Researcher: The target is UPF0102 protein MCA0184 from Pseudomonadota: MAVSGSHRPLTGPQAESWTAEYLTARGLRLIERNYRCRLGEIDLVMAEGATLVFVEVRYRSGKRYGGALASVDRHKCRRLLATAQHYMVEHRVTGAVRLDVVAVSPGAAGPQAEWIRNAIEAQ

The starting nanobody, numbered sequentially rather than by an antibody scheme, is: QLQLVESGGGLVQAGGSLRLSCTASGSTLRMGWFRQGPGKEREFVASIGWKDGSTYYVDSVKGRFTISRDNAKNTLYLQMNSLKSEDTAVYYCAADAYVGGNLEQHWGKGTRVTVSS

Computed backbone of the complex, before any changes:
Amino acid sequence: MAVSGSHRPLTGPQAESWTAEYLTARGLRLIERNYRCRLGEIDLVMAEGATLVFVEVRYRSGKRYGGALASVDRHKCRRLLATAQHYMVEHRVTGAVRLDVVAVSPGAAGPQAEWIRNAIEAQ
Amino acid sequence: QLQLVESGGGLVQAGGSLRLSCTASGSTLRMGWFRQGPGKEREFVASIGWKDGSTYYVDSVKGRFTISRDNAKNTLYLQMNSLKSEDTAVYYCAADAYVGGNLEQHWGKGTRVTVSS
């Protein structure tokens, strides 16, 4: 089997798939991929125990001050929050939720992640 | 409470096939199969999204197992072909569902699969 030893960049869908595996290895469960409504889209909808976790996946070549958090601008945050709220209304969610960001970047031993829990807060 | 009832387990020779079924008593977001072999921790096998039909498999079963659903019967299936001794386990049906607005993970009691060499 060919080993992914090269530093080739991942595509967006590949980064999402890699992130889903990364988070699953850390105890989360996949609920739905690529949730969309007219307000926007969410890359991954996952669960950690009873907490619903909306995940934004960023694939970046480098890191700026603040890492994964700095890469999500105010407009993107607003659209993510609106989309998450649409999901919650559609499914009548009243339990715990949060929005996480995972910044995926190339590394010497393959992709690496900066995972910021609860990176985007409503209000 | 959401109830999950598995069936279809049994004894089979290596290289043979079995089909597992799981009937849910209510609506789910995603259903799947986990298994626990003797002396091992429970491991993920496969899952399918209720709305979008998307499937996900652990590498060790890709090409041999097929997960499917029948929405009208609220029933999940796992077709297991080319069975190996390492597939011997208790197979558990699992579902993620919203119950009263809370995300819950529900489990069946399991069905035993034994693969003899």

Modeller: Every structure and outcome here is a computed view of the interface, not a laboratory measurement.

Researcher: Consider K51N+L103H in the binder. Does it raise, lower or preserve binding?

Modeller: Lowers it sharply, by prediction. In the starting design, binder K51 forms a salt bridge with target E90, and binder L103 rests against target A47. The variant has no reliable placement on the target. Losing the charge or making the hydrophobic contact more polar could be responsible. The start remains the current lead.

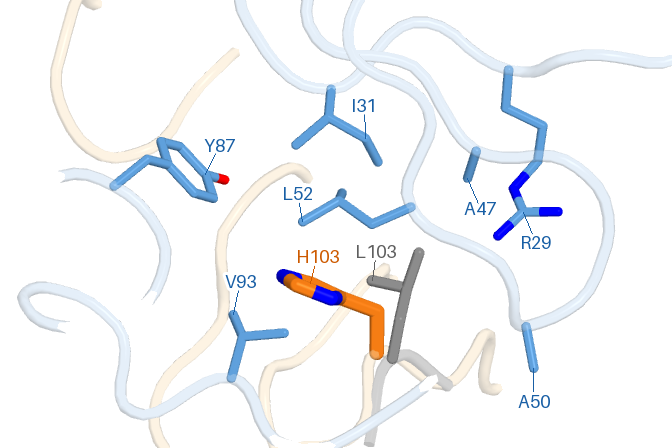
L103H overlaid on the earlier pose, with the old side chain gray, the new one orange, and target residues including A47, A50 and L52 blue. The close-ups each come from a single predicted structure, whose polar contacts are dashed; the text follows the consensus of the predictions, so the two can differ.

Researcher: Tell me whether L29R+G101L binds better or worse than the current lead.

Modeller: Far worse, as modelled. Binder L29 lies against target I31, while the backbone of binder G101 hydrogen-bonds to the backbone of target T94 and G95. No convincing complex emerges after the change. Arginine brings charge to a nonpolar contact, and leucine may hinder the close approach that glycine allows.

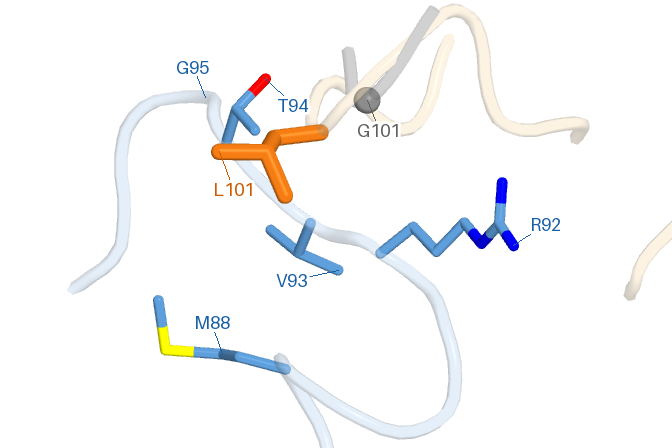
G101L overlaid on the earlier pose, beside target V93, T94 and G95.

Researcher: Does R30S+G101F make the binder less effective?

Modeller: Yes, predicted binding is much poorer. Binder R30 contacts target L30, and serine may be too short to do so. Phenylalanine adds bulk and restricts the backbone where binder G101 pairs with the target loop. Either explanation is an inference, since the variant's position is uncertain.

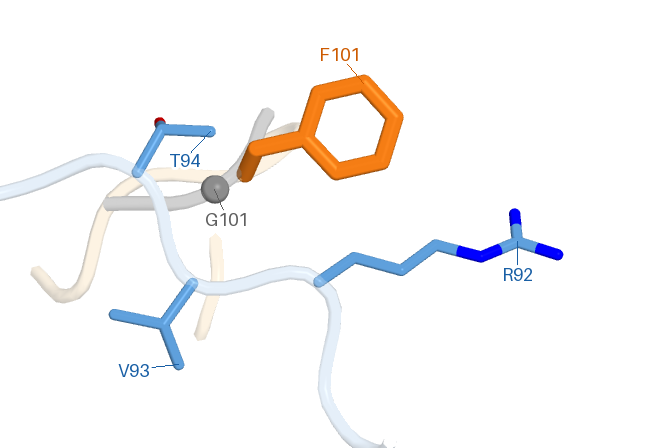
G101F with target R92, V93 and T94.

Researcher: Should I expect N102L+L103Y to leave binding intact, or change it?

Modeller: Expect a large change for the worse. Binder N102 only grazes target T94 and G95, whereas binder L103 sits on target A47. Tyrosine may fit poorly there, or the asparagine may help shape the binder's loop. There is no dependable pose to distinguish these possibilities.

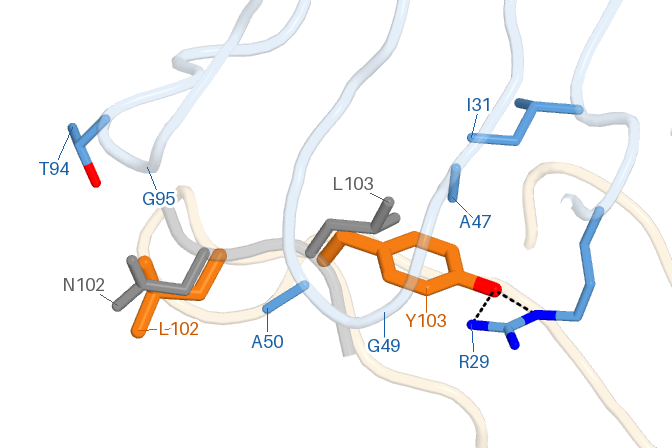
N102L+L103Y with target A47, A50, T94 and G95.

Researcher: Is L29E+L103F predicted to be the better binder?

Modeller: No, predicted far worse. The leucines that meet target I31 and A47 are both replaced, and the binder no longer docks convincingly. Glutamate is a poor partner for isoleucine. Phenylalanine stays hydrophobic, but its rigid ring may need more room than leucine.

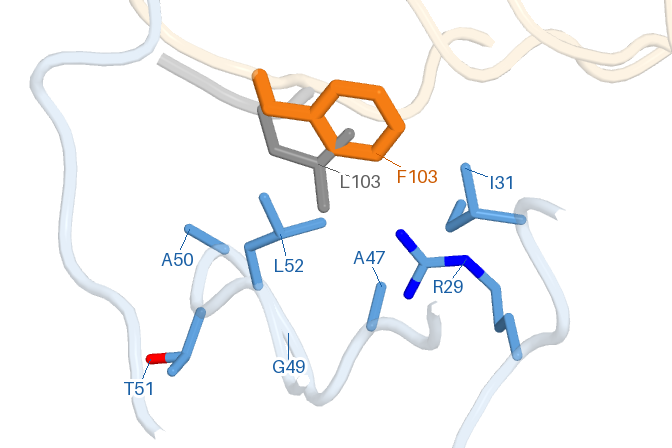
L103F overlaid on the earlier pose, near target I31, A47 and L52.

Researcher: Briefly: R30Y+G100E and binding?

Modeller: Improves it greatly in the prediction. Binder R30 lies on target L30, whereas the new Y30 lies on target R29. An aromatic ring can pack along arginine, and removing a nearby positive charge may also help. Binder position 100 only brushes target T94, before and after.

Elsewhere, binder F44 gains packing with target T24 and binder K51 with target E32, while binder D96 shifts its packing from target I31 to R29. The contacts point toward the tyrosine, but neither substitution is isolated. Both carry forward in the current lead.

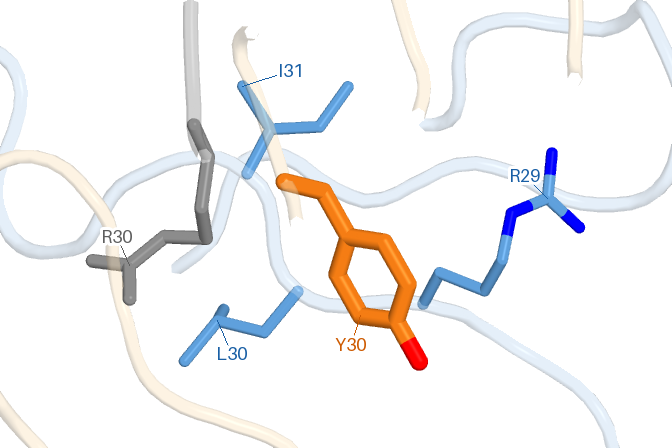
R30Y with target R29, L30 and I31.

Researcher: Consider Y56K+E100G. Does binding rise, fall or hold?

Modeller: It is predicted to fall steeply. Binder Y56 covers target A20, E21 and L30, but the lysine meets target T24 instead. Binder F44 loses its contact with that threonine, and binder K62 loses its salt bridge to target E21. Binder position 100 stays marginal. Disturbed packing along the target helix seems the likelier cause, though the return to glycine may contribute.

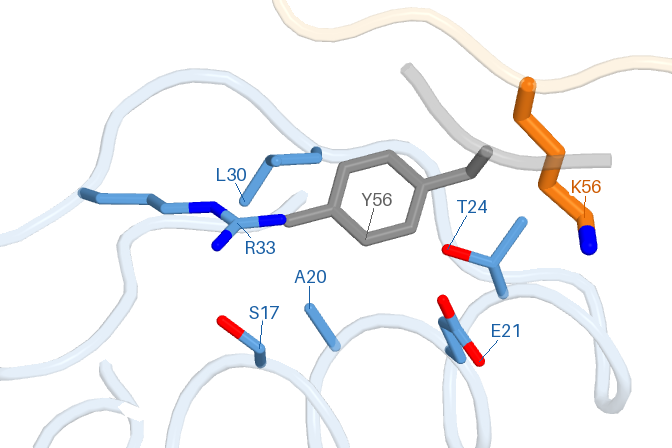
Y56K with target A20, E21, T24 and L30.

Researcher: Does K51H+G101N leave binding better or worse than the current lead's?

Modeller: Much worse, by prediction. Binder K51 packs against target E32 and forms a salt bridge with it, which a shorter, mostly neutral histidine would struggle to keep. Asparagine may disturb the backbone pairing of binder G101 with target T94 and G95. The new contacts cannot be assigned reliably.

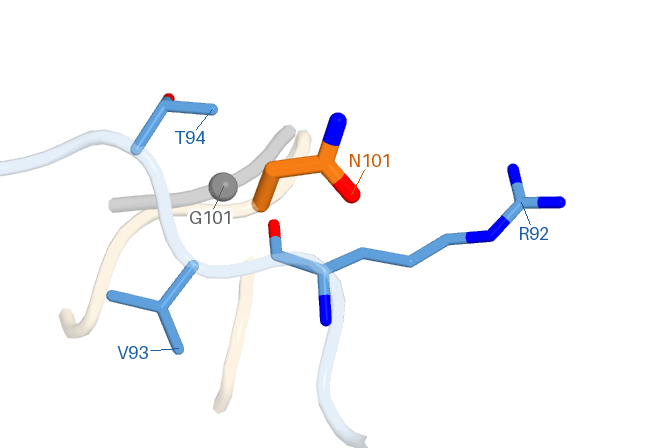
G101N with target R92, V93 and T94.

Researcher: Does D96E+Y98V render the binder less effective?

Modeller: No, it is modelled as about equally effective. Binder E96 keeps the packing and salt bridge with target R29 and also reaches target A47. Binder Y98 contacts target L52, Y87, H91 and V93, with a hydrogen bond to Y87; valine retains only V93. Meanwhile, binder L29 gains target H91, and binder F34 and W107 gain target R29. These additions may offset the lost ring. The current lead is unchanged.

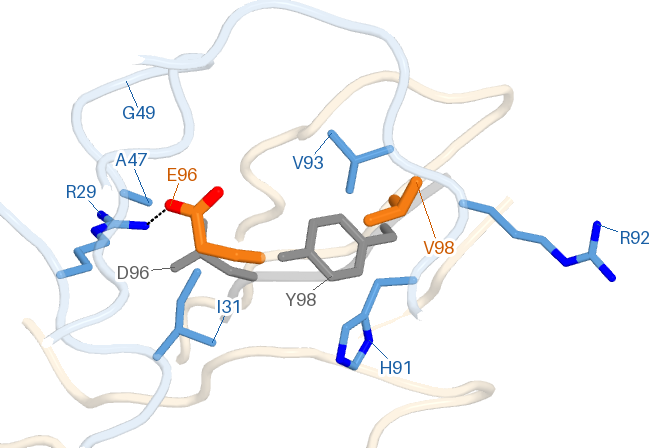
D96E+Y98V with target R29, A47, H91 and V93.

Researcher: Should I expect Y30R+D52W to change binding?

Modeller: Yes, expect it to become far worse, with no well-defined complex. Restoring arginine removes binder Y30's ring from target R29 and puts like charges near each other. Binder D52 only skims target R33, but tryptophan there trades a complementary charge for considerable bulk. Either could hurt.

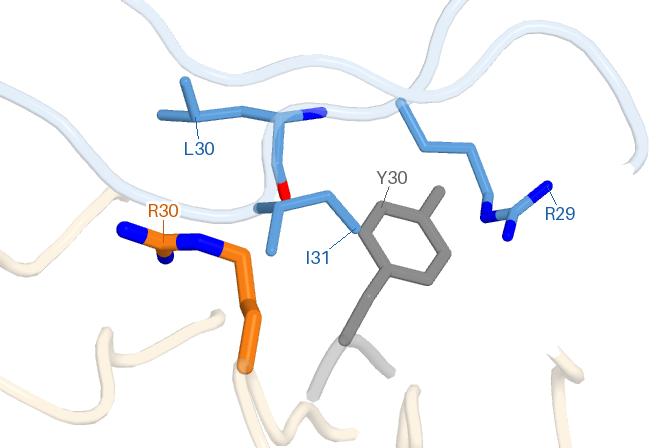
Y30R with target R29, L30 and I31.

Researcher: Is D52R+Y98S predicted to be the better binder?

Modeller: No, predicted worse. Binder R52 finds no consistent partner. Binder S98 hydrogen-bonds to the backbone of target R92 but gives up all of tyrosine's packing, including target V93. Binder L29 and W50 gain contact with target H91, and W50 pairs its backbone with that of target I31, while binder K51 stops packing against target E32. The gains apparently fail to cover the losses.

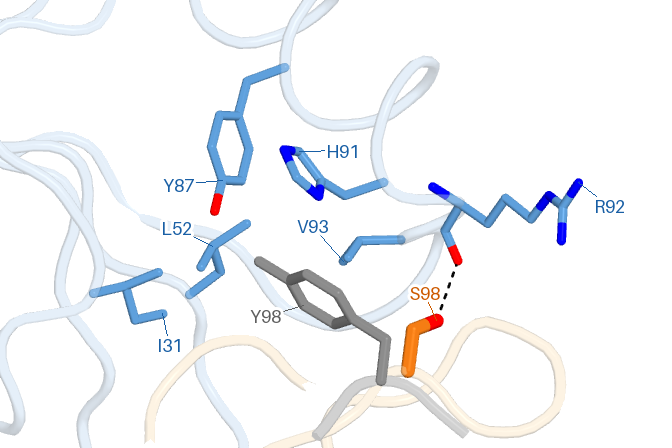
Y98S with target Y87, H91, R92 and V93.

Researcher: Briefly: Y56E+Y98V and binding?

Modeller: Improves it, as computed. Binder E56 still contacts target A20 and L30, and binder V98 keeps only target V93 of tyrosine's partners. Binder L29 adds target H91, binder Y30 adds target L30, and binder K51 gains a salt bridge to target E90.

The local contacts do not readily explain the improvement, since E56 sits near the like charge of target E21. The interface may settle better as a whole. Both substitutions join the current lead.

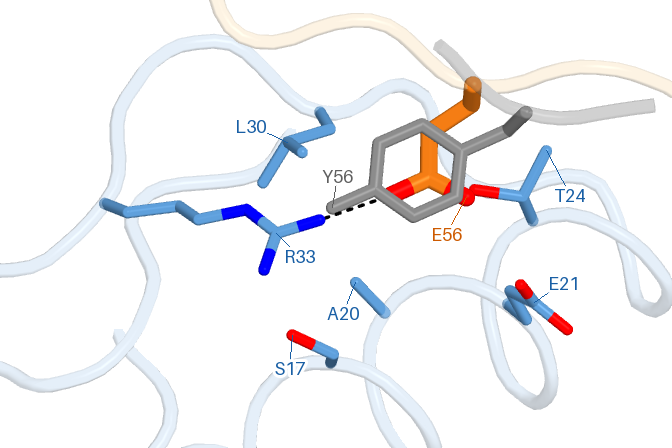
Y56E with target A20, E21, L30 and R33.

Researcher: Consider L103W+Q105D. Does it raise, lower or preserve binding?

Modeller: Lowers it greatly in the prediction, leaving no trustworthy pose. Binder L103 now fits against target A47 and A50, where tryptophan may be too large. Binder Q105 lies along target R29. Aspartate might seem a good partner for that arginine, but any attraction is insufficient to rescue this pair.

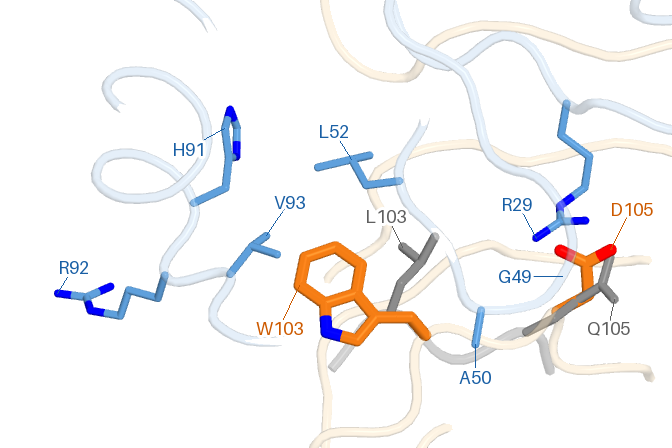
L103W+Q105D overlaid on the earlier pose, near target R29, A50 and L52.

Researcher: Tell me whether L29D+E56A binds better or worse than the current lead.

Modeller: Far worse, as modelled. Binder L29 spans target I31 and H91, and aspartate would put a short, charged group into that packing. Alanine may fall short of target A20 and L30, which binder E56 reaches. With the variant's placement unresolved, neither can be singled out.

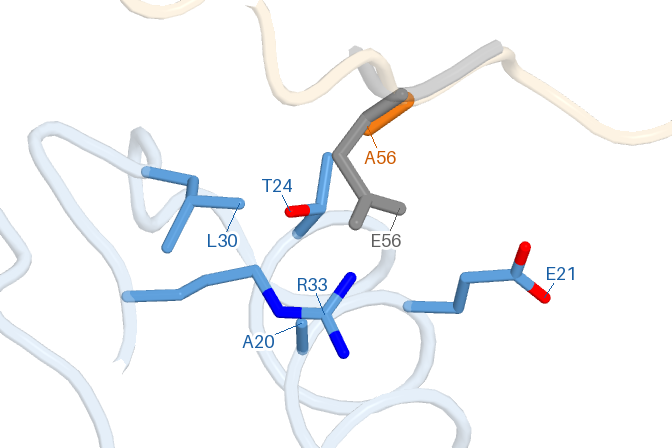
E56A with target A20, E21 and L30.

Researcher: Does L29F+L103K make the binder less effective?

Modeller: Yes, it is predicted to be far less effective and lacks a clear binding mode. Phenylalanine may not match leucine's fit against target I31 and H91. Lysine brings a charge to target A47 and A50, whose methyl side chains cannot compensate it.

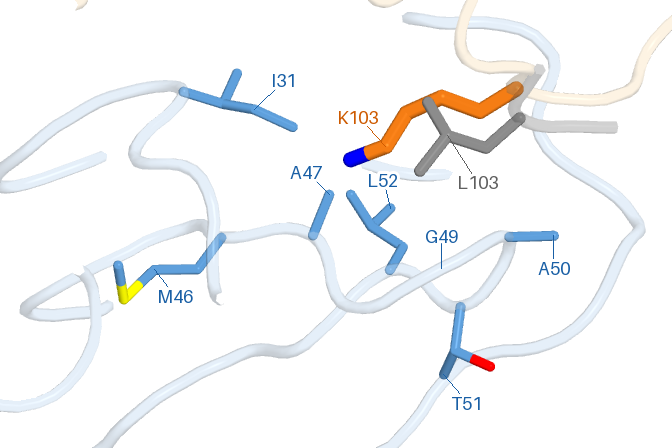
L103K overlaid on the earlier pose, near target A47, A50 and L52.

Researcher: Should I expect Y30M+Q105Y to leave binding intact?

Modeller: No, expect a large decline. Binder M30 contacts target I31 in place of tyrosine's partners, target R29 and L30. Binder Y105 stays on target R29, and binder L103 gains target L52. However, binder F44 leaves target T24, and binder D52 loses both its packing with target E32 and its hydrogen bond to the backbone of target R33. The ring at binder position 30 may help seat the wider interface, although Q105Y could also shift it.

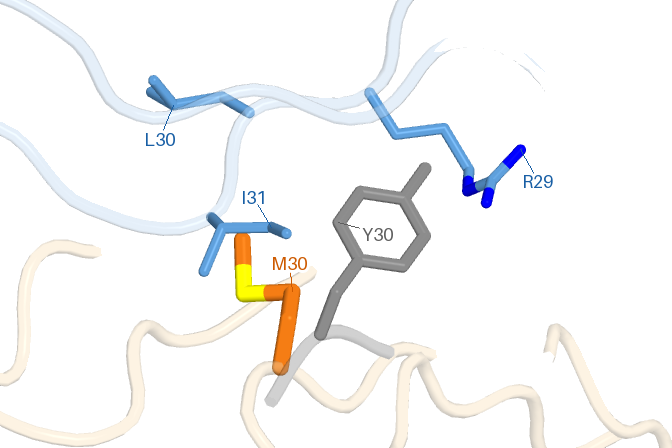
Y30M with target R29, L30 and I31.

Researcher: Is D96S+G101D predicted to be the better binder?

Modeller: No, predicted much worse. Serine cannot reproduce binder D96's salt bridge with target R29. Aspartate adds a charged side chain where binder G101 meets the backbone of target T94 and G95. Both changes plausibly remove anchors, though the resulting arrangement is too uncertain to read.

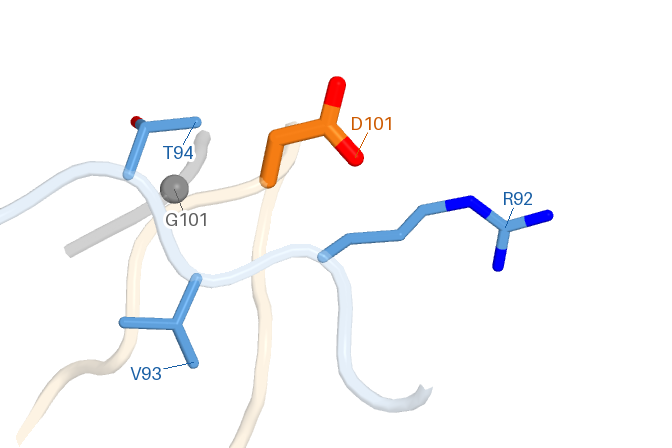
G101D overlaid on the earlier pose, beside target R92, V93 and T94.

Researcher: Briefly: G49S+D96S and binding?

Modeller: Impairs it severely, by prediction, and no reliable complex forms. The charge facing target R29 is again removed, this time with binder G101 intact, which strengthens the case for that salt bridge. Still, although binder G49 hardly meets target L30 and I31, serine there could disturb the nanobody's own packing.

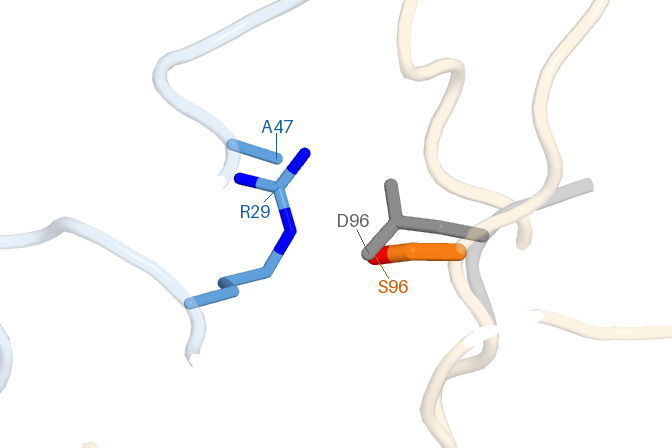
D96S overlaid on the earlier pose, with target R29 and A47.

Researcher: Consider D52G+L103K. Does binding rise, fall or hold?

Modeller: Predicted binding falls sharply, and the binder's position becomes uncertain. Glycine removes the side chain of binder D52, which contacts target E32 and hydrogen-bonds to the backbone of target R33. Lysine again replaces leucine beside target A47 and A50. The result fits a nonpolar preference there without isolating it.

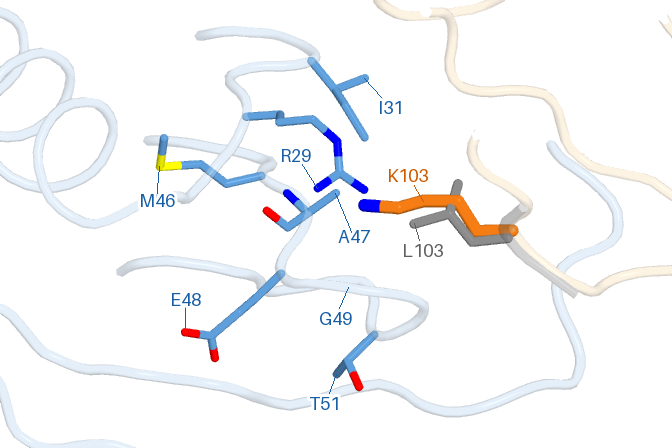
L103K overlaid on the earlier pose, near target I31, A47 and G49.

Researcher: Which design ranks best overall?

Modeller: The one carrying R30Y+Y56E+Y98V+G100E. It is predicted to bind far better than the start, with a confidently modelled interface. Its sequence is: QLQLVESGGGLVQAGGSLRLSCTASGSTLYMGWFRQGPGKEREFVASIGWKDGSTEYVDSVKGRFTISRDNAKNTLYLQMNSLKSEDTAVYYCAADAVVEGNLEQHWGKGTRVTVSS

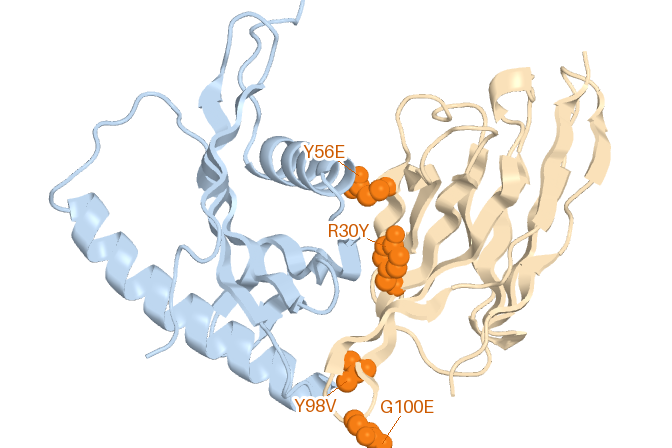
The whole final complex, with the target pale blue, the binder pale orange, and the side chains of R30Y+Y56E+Y98V+G100E as orange spheres.

Researcher: What does this target want from a binder?

Modeller: The predictions favor surrounding target R29 with tyrosine at binder position 30 and an acid at 96, with binder Q105 alongside. Aspartate and glutamate both make the salt bridge. They also favor moderately sized hydrophobic residues: binder L29 against target I31 and H91, and binder L103 against target A47 and A50. At binder position 98, either valine or tyrosine supplies contact with target V93. Glycine is favored at binder position 101, where the backbone pairs with target T94 and G95.

Around these, the best design has binder K51 bridging target E32 and E90, binder D52 bonding to the backbone of target R33, and binder K62 pairing with target E21. Binder F44 rests on target T24. Binder position 56 appears to need a side chain that reaches target A20 and L30, as glutamate and tyrosine do.

The predictions argue against aromatic or charged replacements for binder L29 and L103, adding a side chain at 101, and removing the charge at 51 or 96. Because every variant changes two positions together, each of these single-position preferences remains an inference.